How does a small protein grip a helical surface where greasy side chains lie among charged ones? Covering leucine and isoleucine usually pays, but burying a charge without a partner is costly, and here the two kinds of chemistry are close neighbors. The target is a DUF892 family protein from Dyadobacter, possibly a single domain of it, and the binder is an 81-residue helical minibinder.

Target: MQESDSINVDKGDLEEFFAHHLNKIYTAKTLLVSELPQLLDNAHFTDLREAIDHTIEDVKQQILRMDKIYELLPIAFSKVHSNGMNGMMEDSFSDIKLHSDNPELRDMSILFYLQTIECIEMATFQVLEMVFVKLKNDQVKKLIRQNYEASKADRTLFLLISAKYISTV

Starting binder: MTDEEVNEILEEAANIVGKIYPGPIKSVLDEVLTDTKTPKHRKRHIKYLAKSYKEDLEKNGIDVDKLLKEVEESMEEDEEQ

The two are predicted to dock like this:
Amino acid sequence: MQESDSINVDKGDLEEFFAHHLNKIYTAKTLLVSELPQLLDNAHFTDLREAIDHTIEDVKQQILRMDKIYELLPIAFSKVHSNGMNGMMEDSFSDIKLHSDNPELRDMSILFYLQTIECIEMATFQVLEMVFVKLKNDQVKKLIRQNYEASKADRTLFLLISAKYISTV
Amino acid sequence: MTDEEVNEILEEAANIVGKIYPGPIKSVLDEVLTDTKTPKHRKRHIKYLAKSYKEDLEKNGIDVDKLLKEVEESMEEDEEQ
């Protein structure tokens, strides 16, 4: 009875949770798209530079899809900063500087950051999609899925590029 | 290039490379084949494999120069849309 094994989260609380984390990922993707040109300037090998160019395109599309989500829902965007995400960015540029004389290690530092960021953003979109199953709107669910797939594909390409840097041993 | 052609080419190239390089590369290629669903992103993976493993693919019967030309043209068409 009162000691039920069932978990029950109120719909209003789910809507607030969704809105908060949508704002957070929107803020993070906006920061990412602003950083990517500087990462590109620091990238040495052509394969990584091309992958970063494709990621810029994909992140812009992800932001546009989130703009559509805000149009479809009664949610106003509110900027949500993440100390964790900012700290990862700062560490990434420190590592790039540390390896400035070694183009392979500098590229690997960029790849490490980008893989890590895309993993976090994949997980965020995946959780948002799971929460949204209980919130009606198939169009919003589709937009979230598309963002998840784009982040996953970008991460997978960076991982494939990384593997070549280490597999020559 | 059709979606089916993209899928078949990526599977062929990834399987060739994965047999030559077991371990980390093989593991990532298995993720590519399982997880990358859009033809646009699969074309990017094809281009990377063709450039980075050209000799290995050629030894296994892939005309890499023709493949690169086809995939790059297909990617340019996607960008024009």

All structures and outcomes here are computed predictions, untested by experiment. Every mutation is in the binder, and each mutant is built on and compared with the template, the best design so far.

## L29M/Y53P

What happens with methionine in helix 2 and proline in helix 3?

Result: The mutant is inferior by the score. Binder L29 rests against target L160, which methionine only grazes, and proline loses Y53's faint touch on target K164. New hydrogen bonds form to target T156 and A153, but binder Y48 slips off L160. Looser packing or a proline-strained helix could be responsible; the pair cannot separate them.

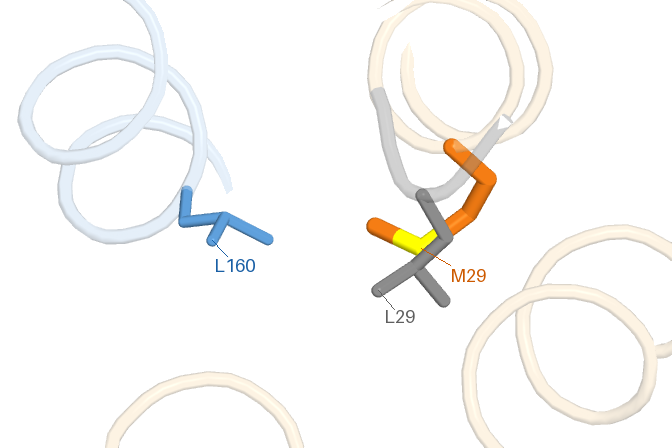
L29M beside target L160, with the old side chain gray, the new one orange and target residues blue. Each close-up shows one of several predicted models, with close polar atoms joined by dashes; the text follows the consensus of the predictions, so the two can differ.

## V32F

How does a phenyl ring fare in place of this helix 2 valine?

Result: The calculation disfavors it. Phenylalanine keeps valine's contact with target T156 and also reaches L160. However, binder L49 loses that same leucine, and binder K47 loses its salt bridge to target E50. The ring may be displacing existing packing more than adding to it.

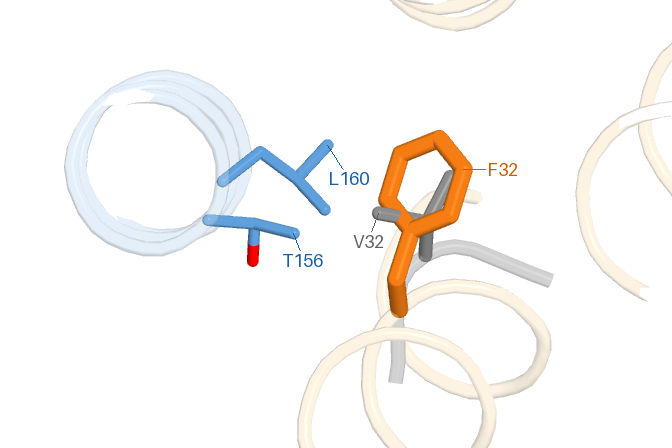
V32F with target T156 and L160.

## E12R

What does reversing a charge on helix 1 do?

Result: The score is essentially unchanged, and the template stays. Neither side chain makes steady contact with the target. Binder Y53 settles against target K164, with no evident benefit.

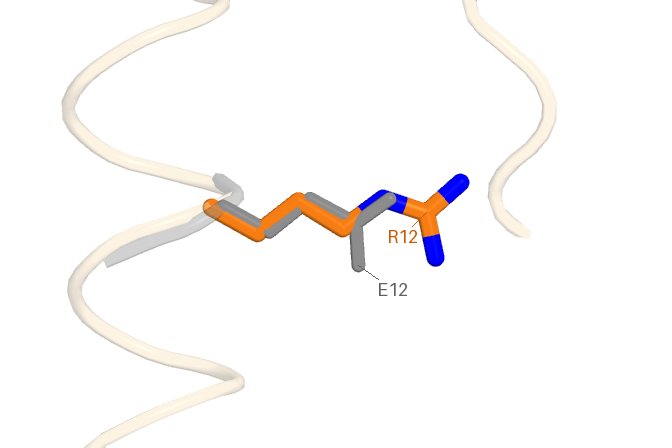
E12R, with no target residue close enough to draw.

## V28W

What if another helix 2 valine becomes tryptophan?

Result: This is predicted to destabilize the complex severely. Binder V28 sits against target L159 and L160, whereas the mutant has no reliable docked arrangement. The large indole probably cannot fit where the helices approach so closely.

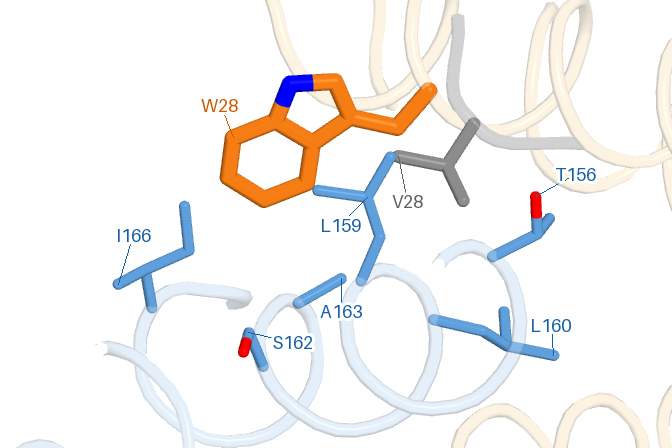
V28W with target T156, L159, L160, S162, A163 and I166.

## Y48N

How does asparagine compare with this helix 3 tyrosine?

Result: It is far inferior by the score. Binder Y48 spans target D47, L157, L160 and I161, and with asparagine the binder cannot be placed with confidence. A short polar amide is presumably a poor cover for such a broad, mostly hydrophobic patch.

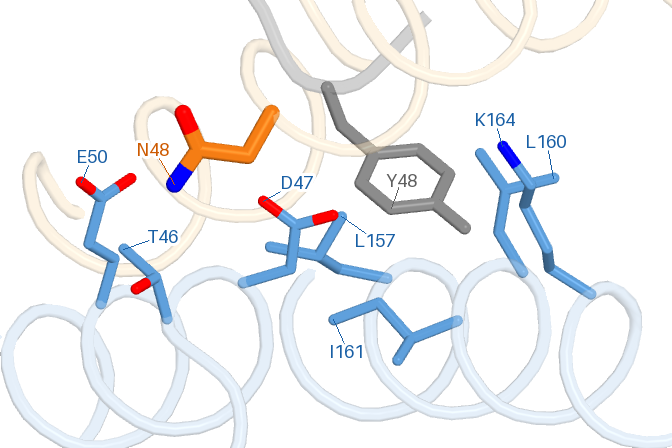
Y48N laid onto the earlier design's pose, with target residues including D47, L157, L160 and I161.

## R44L

What comes of exchanging a helix 3 arginine for leucine?

Result: The calculation has no clear preference, so the template is unchanged. Binder R44 forms salt bridges with target E57, D58 and D154 and lies against H54. Leucine keeps only the H54 contact. Those ion pairs may contribute little net stability, as often happens where water competes for the charges.

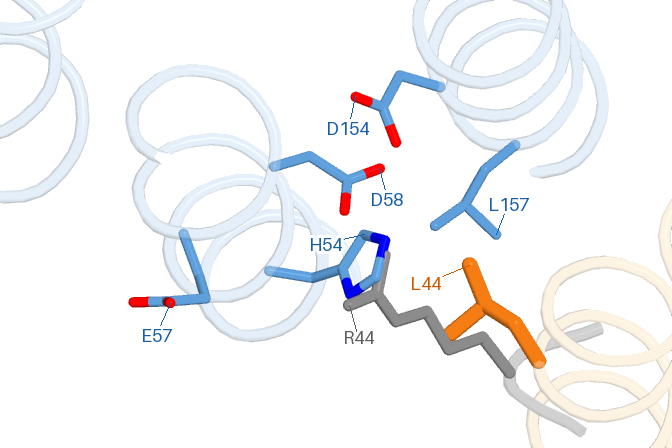
R44L with target H54, E57, D58, D154 and L157.

## K51A/Y53A

What follows when two helix 3 side chains are trimmed to alanine?

Result: The calculation strongly disfavors the pair, and no dependable pose emerges. In the template, binder K51 pairs with target D47 and E50, while Y53 only brushes target K164. Losing the lysine's charge is a plausible cause, but the tyrosine might also support the binder's fold, and neither mutation is tested alone.

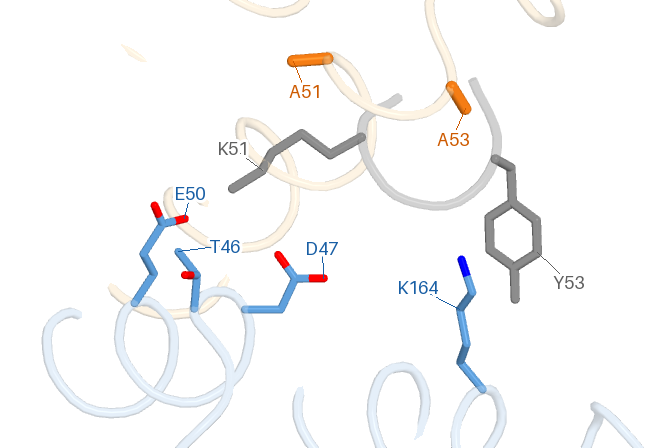
K51A/Y53A laid onto the earlier design's pose, with target T46, D47, E50 and K164.

## K47D

What does swapping lysine for aspartate in helix 3 do?

Result: A large destabilization of the complex is predicted. Binder K47 makes a salt bridge to target E50, and the mutant's docking is uncertain. Other mutants lose this bridge at much less cost, so the likelier problem is a new negative charge facing an acidic patch.

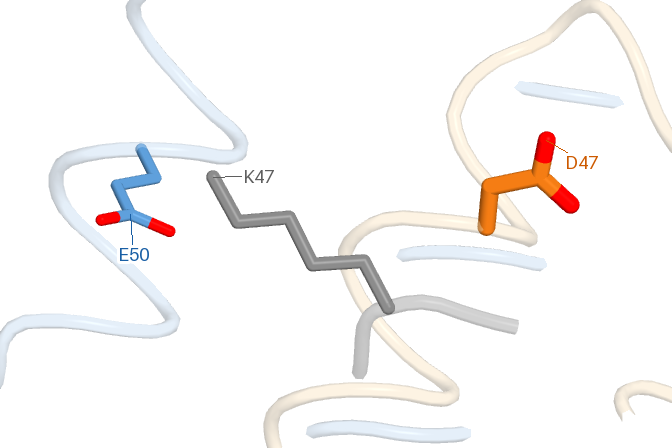
K47D with target E50.

## H41R

How does arginine fare in place of the histidine early in helix 3?

Result: By the score, the mutant is far inferior. Binder H41 hydrogen-bonds to target D58 and nestles against A150 and A153; arginine yields no convincing complex. Although nearby acids might seem to invite a positive charge, the space over these alanines probably suits a compact ring better than a long side chain.

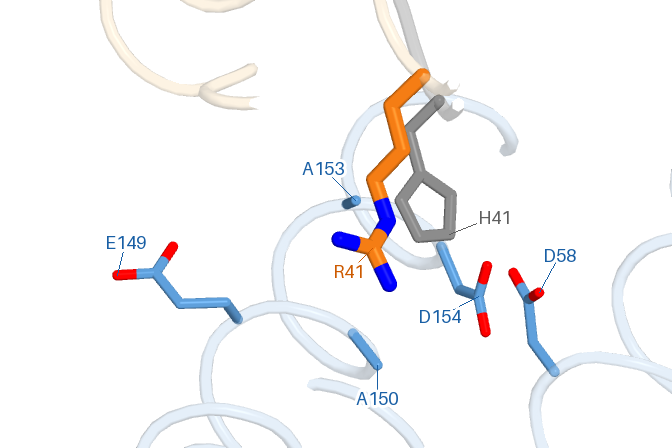
H41R with target D58, E149, A150, A153 and D154.

## V28P/E31H

What do proline and histidine do together in helix 2?

Result: The score is about level, and neither mutation is kept. Proline preserves valine's packing on target L159 and L160. Histidine gives up binder E31's salt bridge to target R155 and only skims the surface. Set beside V28W, this suggests that small size matters at binder position 28, and that the E31 bridge is dispensable in this pairing.

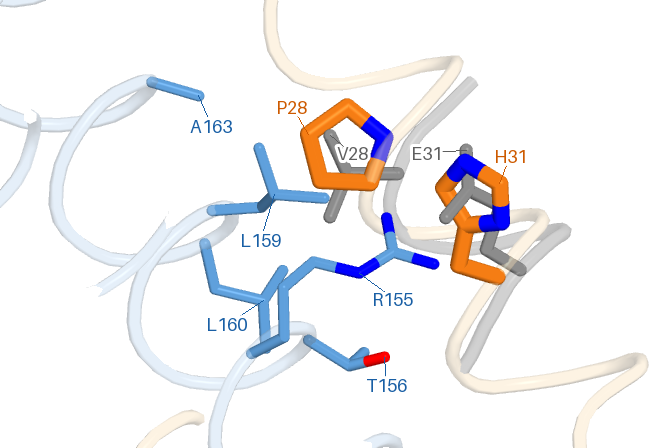
V28P/E31H with target R155, T156, L159, L160 and A163.

## H45F

What if the histidine in the middle of helix 3 becomes phenylalanine?

Result: The calculation strongly favors this mutant, which becomes the template. Binder H45 packs only against target L157, while phenylalanine covers T156, L157 and L160. Binder R44 also gains contact with L157, though V32 loses target T156 and D35 no longer packs against target K152. The likely explanation is that a nonpolar ring covers these leucines without the cost of stripping water from histidine's nitrogens.

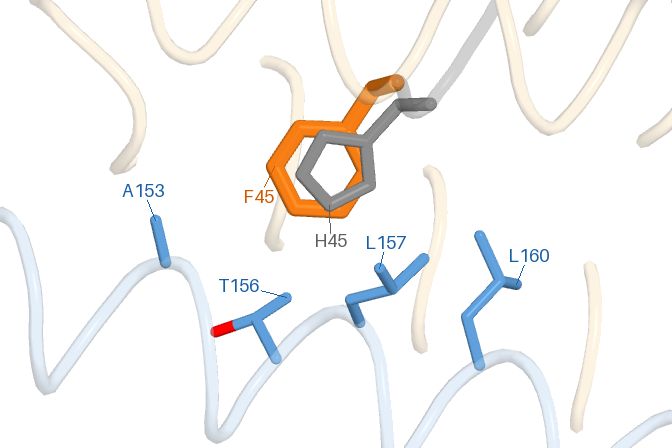
H45F with target A153, T156, L157 and L160.

## E12R/T36V

How does the helix 1 charge reversal fare alongside a valine in the loop after helix 2?

Result: The pair is superior by the score, and both mutations join H45F in the template. Binder T36 has no steady target contact, but valine, with a methyl in place of the hydroxyl, packs against target T156. Binder R12 stays away from the target. Since E12R alone was neutral on the earlier template, the valine probably supplies the gain by extending the nonpolar contact.

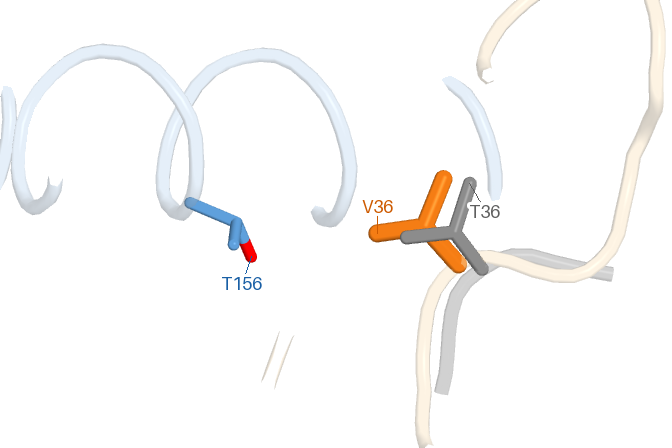
T36V with target T156.

## I25V

What is the effect of shortening a helix 2 isoleucine by one carbon?

Result: Predicted stability hardly moves, and isoleucine stays. Binder I25 touches target A163, K164 and S167, while valine reaches only A163. The lost contacts, with polar residues at the end of the site, seem to matter little.

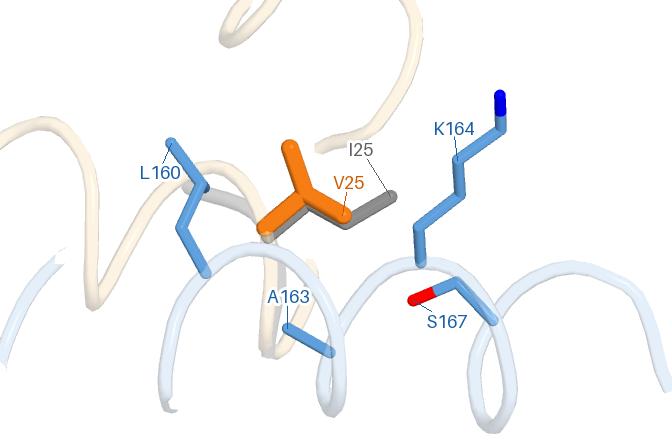
I25V with target L160, A163, K164 and S167.

## T38V

What happens when another loop threonine becomes valine?

Result: The calculation rates it about equal to the template, which is retained. A glancing contact with target E149 becomes firmer packing, while binder S52 loses its backbone hydrogen bond to target K164. A charged glutamate may offer valine little hydrophobic reward.

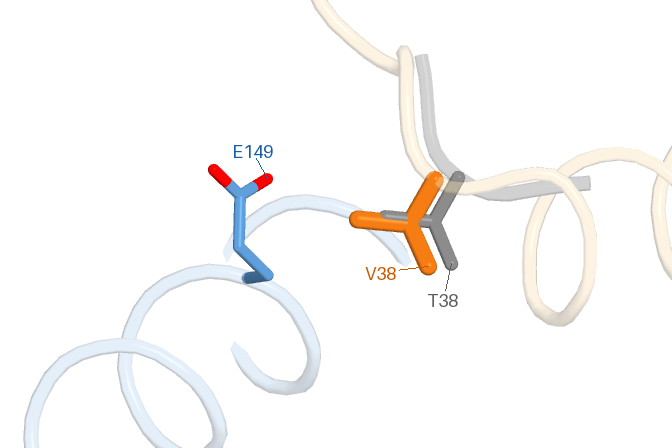
T38V with target E149.

## I20V/E80A

What do smaller side chains in helices 1 and 4 do?

Result: The score shows no real difference, and the mutations are not carried forward. Neither position contacts the target steadily, before or after. Binder P24 loses its contact with target A163, apparently at little cost.

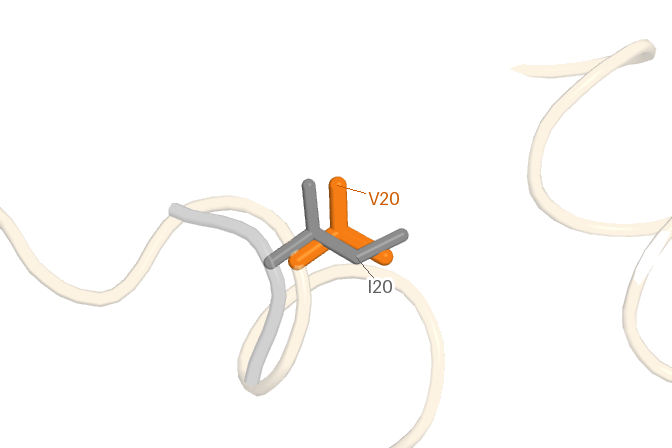
I20V, with no target residue near enough to draw.

## D35W

How does tryptophan compare with the aspartate late in helix 2?

Result: It is predicted to destabilize the complex. Tryptophan keeps binder D35's backbone hydrogen bond to target K152 and adds packing against K152 and M122, while binder S52 loses its hydrogen bond to target D47. The contacts do not clearly explain the decline, though removing an acid beside target K152 and R155 may contribute.

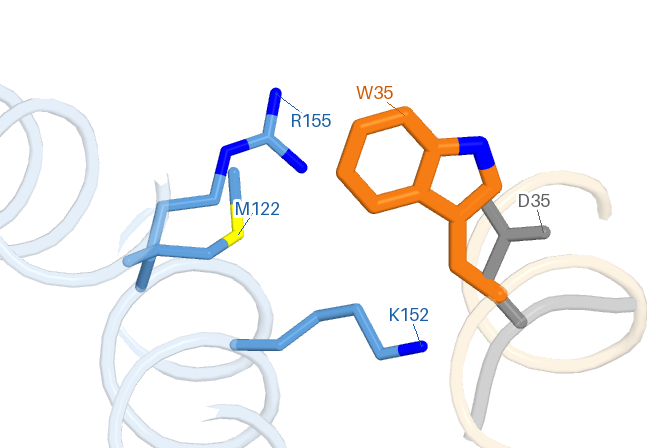
D35W with target M122, K152 and R155.

## What this target wants

The best design carries E12R/T36V/H45F. It is far superior to the start by the score, and its interface is predicted with confidence.

Final binder: MTDEEVNEILERAANIVGKIYPGPIKSVLDEVLTDVKTPKHRKRFIKYLAKSYKEDLEKNGIDVDKLLKEVEESMEEDEEQ

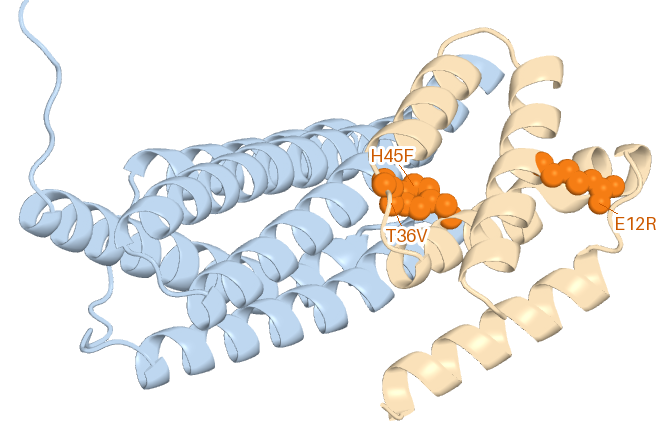
The final complex, with the target pale blue, the binder pale orange and the side chains that differ from the start as orange spheres.

The predictions favor close nonpolar coverage of target T156, L157, L159, L160 and I161. Aromatic rings at binder positions 45 and 48 carry the center, with phenylalanine at 45 giving the largest gain. Around them belong a small residue at 28, the original leucine at 29 and, probably, valine at 36.

At the polar margins, the calculations prefer histidine to arginine at binder position 41. They also support keeping binder K47 and K51 near target D47 and E50, although the case for K51 rests on a double mutant. The salt bridges of binder R44 and E31 appear more negotiable.

The changes to avoid are large rings at binder positions 28, 32 and 35, a small polar residue at 48, and an acid at 47. Extra contacts alone do not earn a better prediction: the favored side chains match both the chemistry of the surface and the room available.